# Tuning a nanobody against the flagellar rod protein FlaI

The target is the flagellar rod protein FlaI from Vibrio sp. 10N.286.49.B3, possibly just one domain of it. The binder is a 123-residue nanobody.

Target sequence: MDELNQLRDLDHQLMTKLHQSEINSEEISVLVDTREQRLNSILSKLAQDPSLKSCPQWHEAVVRTKTLLELMESETQRAGQALVKYRHGNKSVQQYKKFL

Starting nanobody: QVKLEESGGGSVQAGGSLRLSCAASGHTFEEYLMGWFRQVPGKEREGVARIYSSGGFTWYADSVRDRFTISQDNAKNTVYLQMNSLKLEDTAIYYCTLGGGGPDYAGPFDDVWGQGTQVTVSS

This is the structural model for those sequences.
Amino acid sequence: MDELNQLRDLDHQLMTKLHQSEINSEEISVLVDTREQRLNSILSKLAQDPSLKSCPQWHEAVVRTKTLLELMESETQRAGQALVKYRHGNKSVQQYKKFL
Amino acid sequence: QVKLEESGGGSVQAGGSLRLSCAASGHTFEEYLMGWFRQVPGKEREGVARIYSSGGFTWYADSVRDRFTISQDNAKNTVYLQMNSLKLEDTAIYYCTLGGGGPDYAGPFDDVWGQGTQVTVSS
Repeated sequence: MDELNQLRDLDHQLMTKLHQSEINSEEISVLVDTREQRLNSILSKLAQDPSLKSCPQWHEAVVRTKTLLELMESETQRAGQALVKYRHGNKSVQQYKKFL
Repeated sequence: QVKLEESGGGSVQAGGSLRLSCAASGHTFEEYLMGWFRQVPGKEREGVARIYSSGGFTWYADSVRDRFTISQDNAKNTVYLQMNSLKLEDTAIYYCTLGGGGPDYAGPFDDVWGQGTQVTVSS
């Protein structure tokens, strides 16, 4: 599913920006908003066709979701408001478990 | 099934160094999250260091930043924790973890945990 490849590219961009010596929290927040939009679209498709959850790219997206949460928590002072938004959106990944 | 085998723990004097190793077997995914947590008995586990398999992304607890280095072996599913300038407060059981640990009962979001290896730092 091409949306999963787009999510992966976005996630690598987030990881790169979170590793910068100076984190721009507004920039991270914009990327998190975009991520939530893409993730919601992907989850809607998974609800309509649960067989998509066996796709390796979906498993990797779940791992990256956990990775980004841990990375933002580690950089809490620098990630600021983006972490608040990301924790809220993490509920979407928790809904993924319902399809296992 | 995924298994994690830790090694390299032991006793060392303050200021010394240790290198922990963790080998994952049964893992089939190309992108994975590995790392180390530690626990002092009677206290909650705390994250120490993490490495994401792609792109060289690593991060550390503030208490170990600049003293510990996590790395991986590109040819094998093995991660290392180089622990330098060890302090008394680094004494703990160190656990290797694999995030998103495959198809087992832990589920895609839960970590797989190793058995733990003791690190003891004395004055």

The site is mostly helical. The starting nanobody's binding loops, CDR1 to CDR3, meet nonpolar target residues such as Met15 and Val62 among charged ones such as Arg64, Lys66 and Glu70. Numbering is sequential, not antibody-style, and all substitutions are in the binder.

Every structure and verdict here comes from computation, not from an experiment. Each design is compared with the parent sequence, the best one up to that point.

## p.Leu33Tyr and p.Phe57Tyr

Do tyrosines suit CDR1 and CDR2?

Prediction: The design ranks far worse, with no reliable pose. Leu33 normally lies against target Lys66 and Thr67, and Phe57 against target Met15, Thr16 and His19. Either site might lack room for tyrosine.

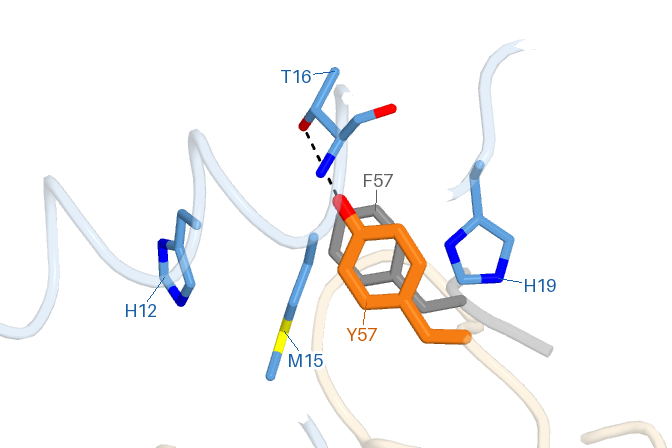
p.Phe57Tyr near target Met15, Thr16 and His19, with the old side chain gray, the new one orange and the target blue. Only one of the repeated predictions is pictured each time, with dashes for its possible hydrogen bonds; only those that persist from model to model count as bonds in the text.

## p.Tyr32Lys and p.Leu33His

What about two polar substitutions in CDR1?

Prediction: This scores far below the parent sequence and cannot be placed with confidence. The pair removes Tyr32, which grazes target Val63, and Leu33, whose nonpolar side chain may suit the stem of target Lys66. Both poorly placed designs replace Leu33, though neither does so alone.

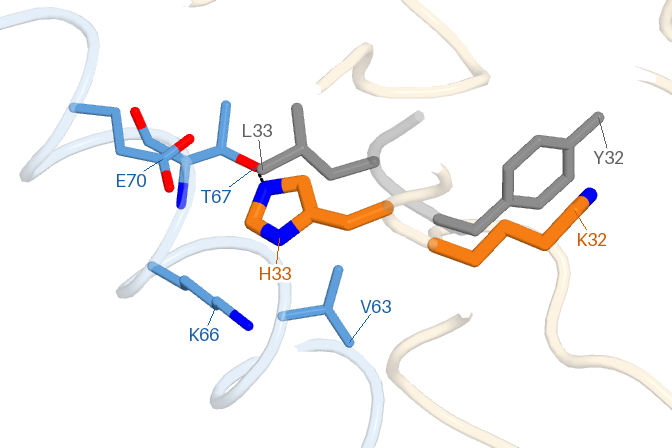
p.Leu33His and p.Tyr32Lys near target Val63, Lys66 and Thr67.

## p.Phe29Tyr and p.Tyr52Phe

What if CDR1 gains a hydroxyl and CDR2 loses one?

Prediction: The modelled interaction gets stronger, making this the parent sequence. Tyr29 keeps the contact with target His59 and adds Pro56. Phe52 covers target Met15, Arg64 and Thr67 just as tyrosine does, so that hydroxyl seems dispensable. Binder Glu31 also gains hydrogen bonds to target His12 and Glu60.

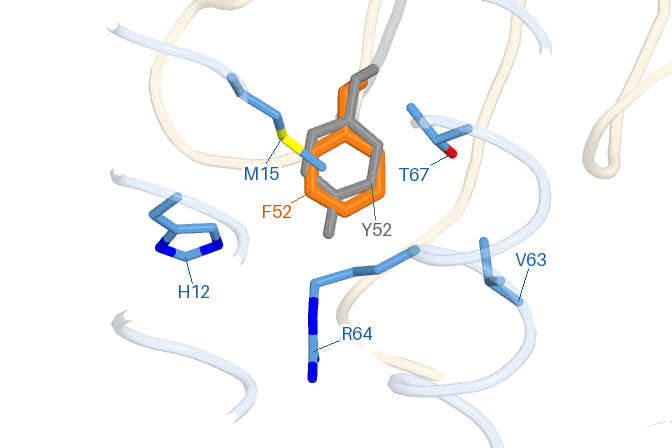
p.Tyr52Phe among target Met15, Arg64 and Thr67.

## p.Gly100Thr and p.Phe109Trp

Does CDR3 benefit from larger side chains?

Prediction: Predicted affinity rises sharply, and both substitutions carry forward. Trp109 retains phenylalanine's contacts with target Val62, Lys66 and Leu100 and adds Thr65, Leu69, Tyr96 and Lys97. Its broader ring plausibly fills this patch better. Thr100 only brushes the target, while binder Tyr29 gains a hydrogen bond to target His59.

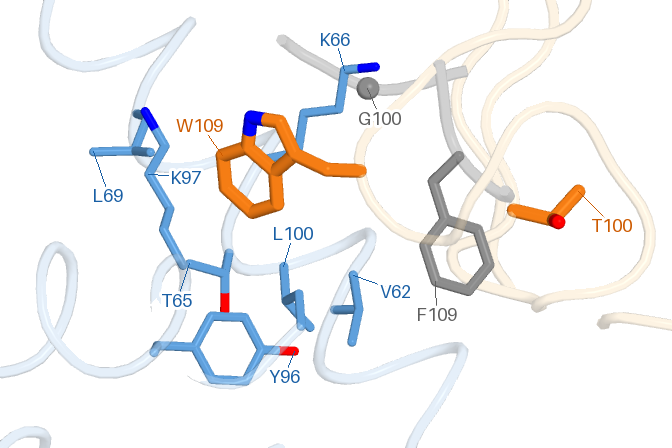
p.Phe109Trp and p.Gly100Thr, with target Val62, Lys66, Leu69, Tyr96 and Leu100.

## p.Asp104Tyr and p.Asp110Gly

Can CDR3 spare two aspartates?

Prediction: The design ranks far worse. Position 104 has no lasting contact before or after, and Asp110 only grazes target Lys66, so direct contacts explain little. Glycine might loosen the loop beside Trp109, or the negative charge may matter near the target's lysines.

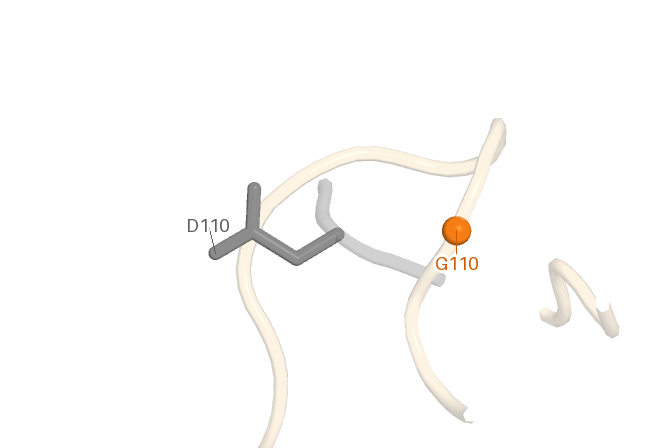
p.Asp110Gly, with the old binder laid onto the new pose and no target residue close enough to draw.

## p.Ser54Val and p.Gly99Asn

How do valine in CDR2 and asparagine in CDR3 fare?

Prediction: The pair scores above the parent sequence and replaces it. Gly99 hardly reaches target Val63, whereas Asn99 rests against both Val63 and Lys66. Position 54 makes no steady contact either way. Filling space at 99 is the visible gain, but valine could contribute indirectly.

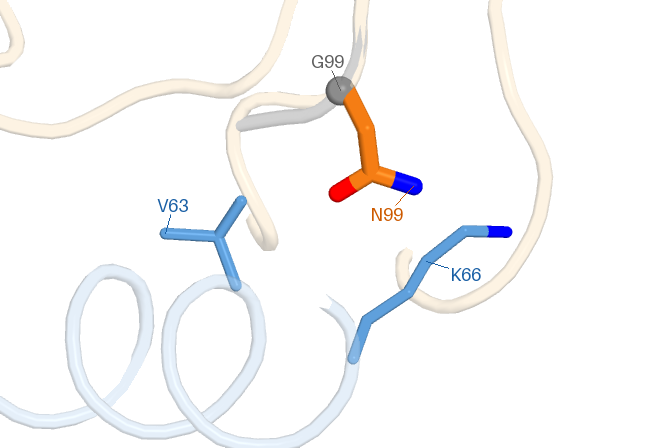
p.Gly99Asn beside target Val63 and Lys66.

## p.Gly102Lys and p.Asp104Tyr

Does a more positive CDR3 make a difference?

Prediction: The ranking is about level, so the parent sequence stays. Lys102 leans on target His59, which glycine only skims, but binder Pro103 loses that same contact. Tyr104 remains unengaged. Its apparent harmlessness here casts suspicion on p.Asp110Gly in the earlier pairing.

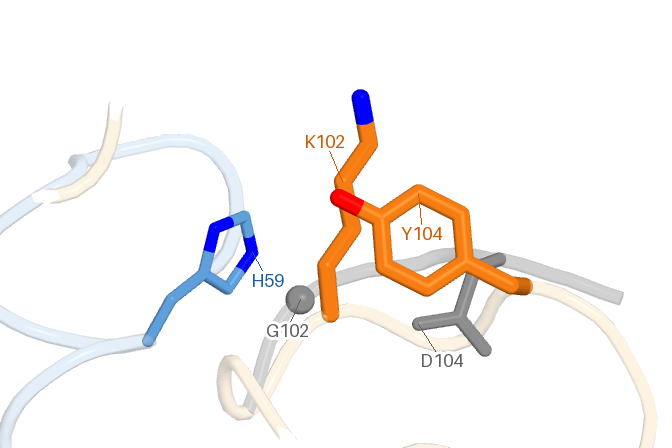
p.Gly102Lys and p.Asp104Tyr, with target His59.

## p.Gly102Lys and p.Tyr105Glu

What happens when that lysine comes with a glutamate?

Prediction: Predicted affinity is essentially unchanged, and neither substitution is kept. Lys102 again meets target His59, while position 105 has no stable contact as tyrosine or glutamate. An extra contact evidently need not improve a design.

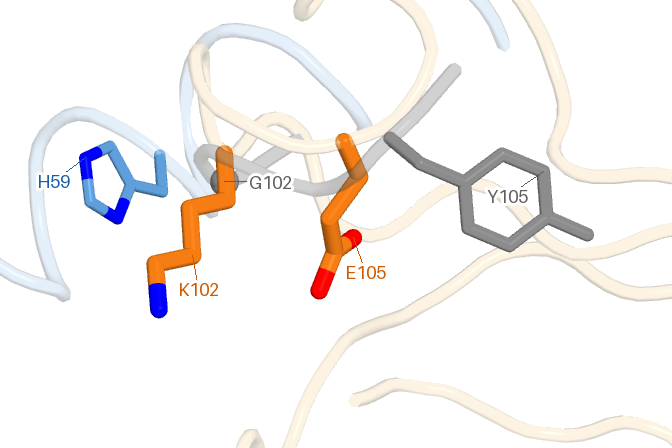
p.Gly102Lys and p.Tyr105Glu, with target His59.

## p.Glu30Tyr and p.Gly101Asn

How does more bulk in CDR1 and CDR3 play out?

Prediction: The modelled interaction gets weaker. Tyr30 preserves the backbone hydrogen bond to target Glu60. Asn101 turns glycine's light touch into a backbone hydrogen bond with target His59 and packing against Val62 and Lys97. However, binder Asn99, Pro103 and Trp109 each lose a contact, suggesting that it displaces its neighbors.

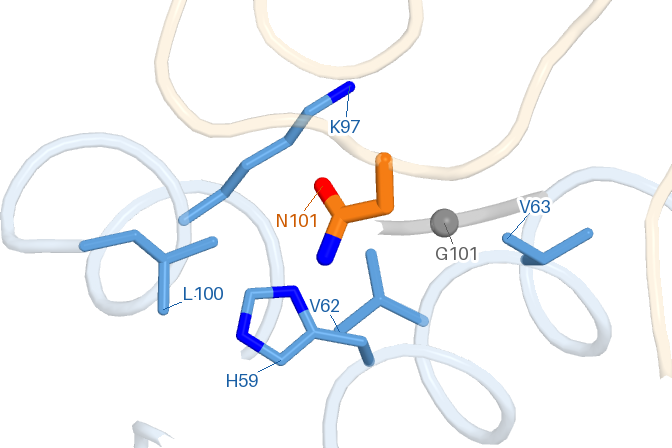
p.Gly101Asn near target His59, Val62 and Lys97.

## p.Glu31Trp and p.Gly102Ser

Can tryptophan stand in for a CDR1 glutamate, alongside serine in CDR3?

Prediction: This ranks worse. Trp31 lies against target Arg8, Glu60 and Arg64, but gives up glutamate's salt bridge to Arg64 and hydrogen bonds to His12 and Glu60. Binder Tyr29 also loses its hold, and Ser102 remains peripheral. Packing seems a poor exchange for that polar network.

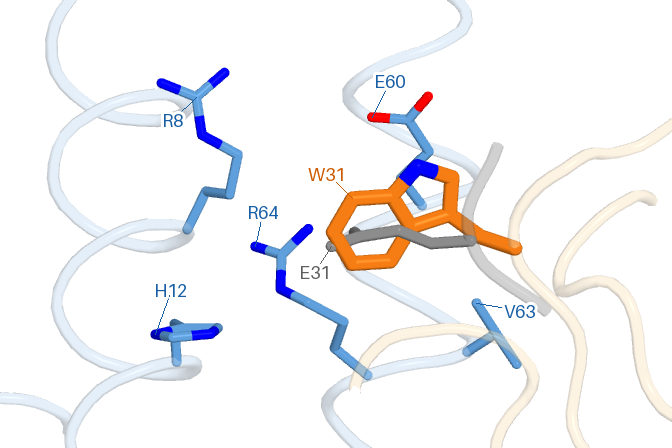
p.Glu31Trp among target Arg8, His12, Glu60 and Arg64.

## p.Arg50Gln and p.Asp110Asn

What follows from neutralizing one charge each in CDR2 and CDR3?

Prediction: The design scores far below the parent sequence, and its pose is uncertain. Glutamine cannot reproduce Arg50's salt bridge to target Glu70, which may outweigh any relief from repulsion with target Lys66. Asp110 has no steady contact in the parent sequence, yet both designs replacing it fare badly.

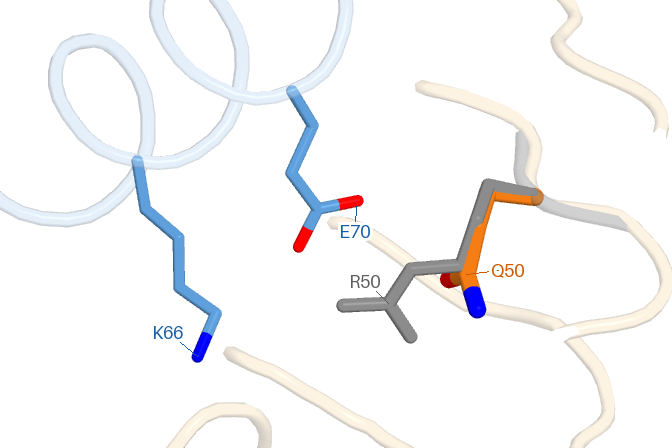
p.Arg50Gln near target Lys66 and Glu70, with the variant laid onto the earlier design's pose.

## p.Phe52Asn and p.Pro108Leu

How do a polar residue in CDR2 and a leucine in CDR3 combine?

Prediction: Predicted affinity falls. Asn52 hydrogen-bonds to target Thr67 but abandons Met15 and Arg64. Leu108 trades proline's contact with target Leu100 for Val62, Thr65 and Lys66. Binder Trp109 loses its Thr65 contact and its backbone bond to Lys66, so leucine appears to compete for the same surface.

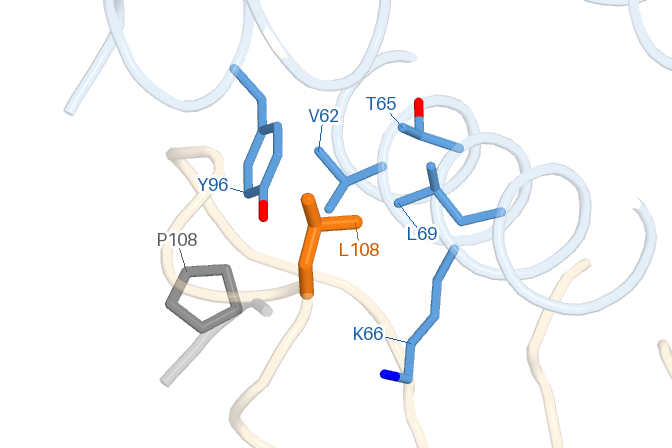
p.Pro108Leu near target Val62, Thr65 and Lys66, with the old binder laid onto the new pose.

## p.Phe52Ala and p.Thr100His

What if position 52 shrinks while position 100 grows?

Prediction: The modelled interaction gets much weaker. Ala52 scarcely reaches target Thr67, leaving the ring's place on Met15 and Arg64 vacant. His100, like threonine, only skims the target and offers no obvious compensation.

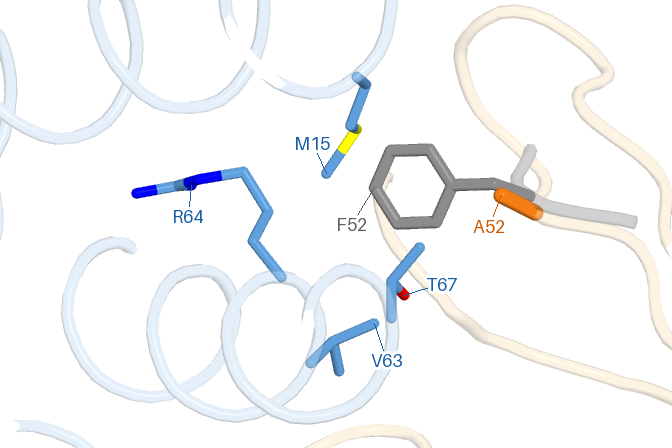
p.Phe52Ala with target Met15, Arg64 and Thr67.

## p.Gly56Ile and p.Gly101Glu

Is there room for side chains at two loop glycines?

Prediction: The ranking drops steeply, and no dependable pose emerges. In the parent sequence, Gly56 sits just off target His19, and Gly101 just off target His59, Val62 and Val63. Side chains could crowd these spots or hinder backbone turns that glycine allows.

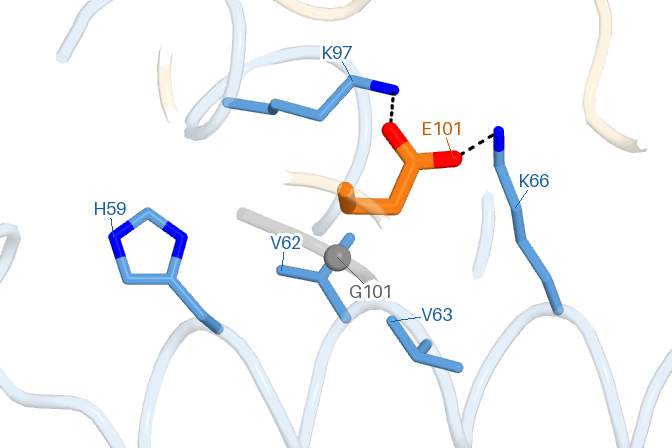
p.Gly101Glu near target His59, Val62 and Val63.

## p.Thr100Gly and p.Trp109Phe

What does restoring two original CDR3 residues do?

Prediction: The reversion ranks worse. Phe109 touches target Val93 and Lys97 but loses tryptophan's contacts with Thr65, Lys66, Leu69 and Leu100. Gly100 merely grazes target Val63. This supports the earlier pair again without separating its members.

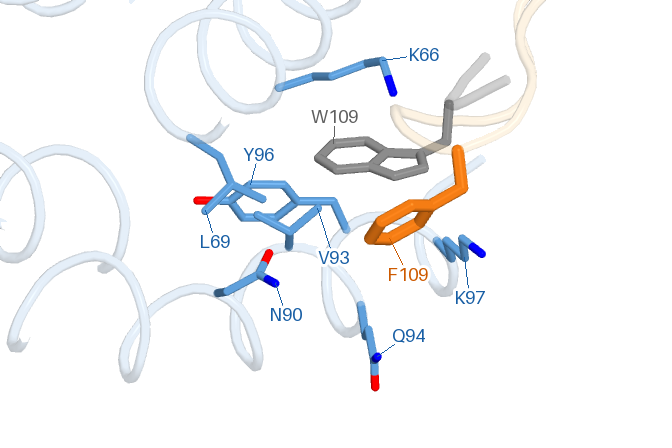
p.Trp109Phe near target Lys66, Leu69, Val93 and Lys97.

## p.Phe52Leu and p.Phe57Leu

Can leucines do the work of two CDR2 rings?

Prediction: Predicted affinity falls a long way. Leu52 keeps target Met15 but loses Arg64 and Thr67, while Leu57 keeps Met15 and His19 but loses Thr16. Being hydrophobic seems insufficient without a ring's reach and flat face.

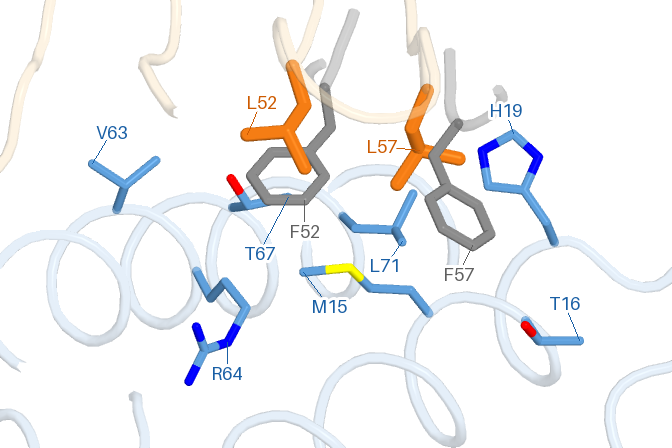
p.Phe52Leu and p.Phe57Leu near target Met15, Thr16, His19, Arg64 and Thr67.

## What FlaI wants from a binder

The best design carries p.Phe29Tyr, p.Tyr52Phe, p.Ser54Val, p.Gly99Asn, p.Gly100Thr and p.Phe109Trp. It ranks far better than the start, with a confidently predicted interface.

Final sequence: QVKLEESGGGSVQAGGSLRLSCAASGHTYEEYLMGWFRQVPGKEREGVARIFSVGGFTWYADSVRDRFTISQDNAKNTVYLQMNSLKLEDTAIYYCTLNTGGPDYAGPWDDVWGQGTQVTVSS

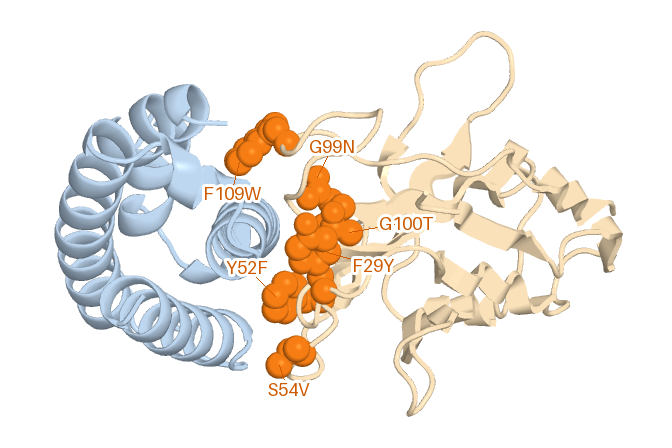
The final complex, with the target pale blue, the binder pale orange and the side chains that differ from the start as orange spheres.

Because substitutions come in pairs, lessons about single positions are inferences. The predictions favor aromatic coverage: Phe52 and Phe57 around target Met15, Tyr29 at target His59, and Trp109 across target Thr65, Lys66, Leu69, Lys97 and Leu100. Binder Trp59, never varied, covers target Thr67, Glu70, Leu71 and Ser74, while the smaller Leu33 and Asn99 fit against target Lys66.

They also favor keeping complementary charges, with binder Glu31 facing target Arg64, Arg50 facing Glu70, and the unvaried Asp111 facing Lys66.

Binder positions 102, 104 and 105 look tolerant but offer little. The changes to avoid, by these predictions, are removing the CDR2 rings, breaking salt bridges, replacing Leu33 or Asp110, and adding bulk at Gly56, Gly101 or Pro108.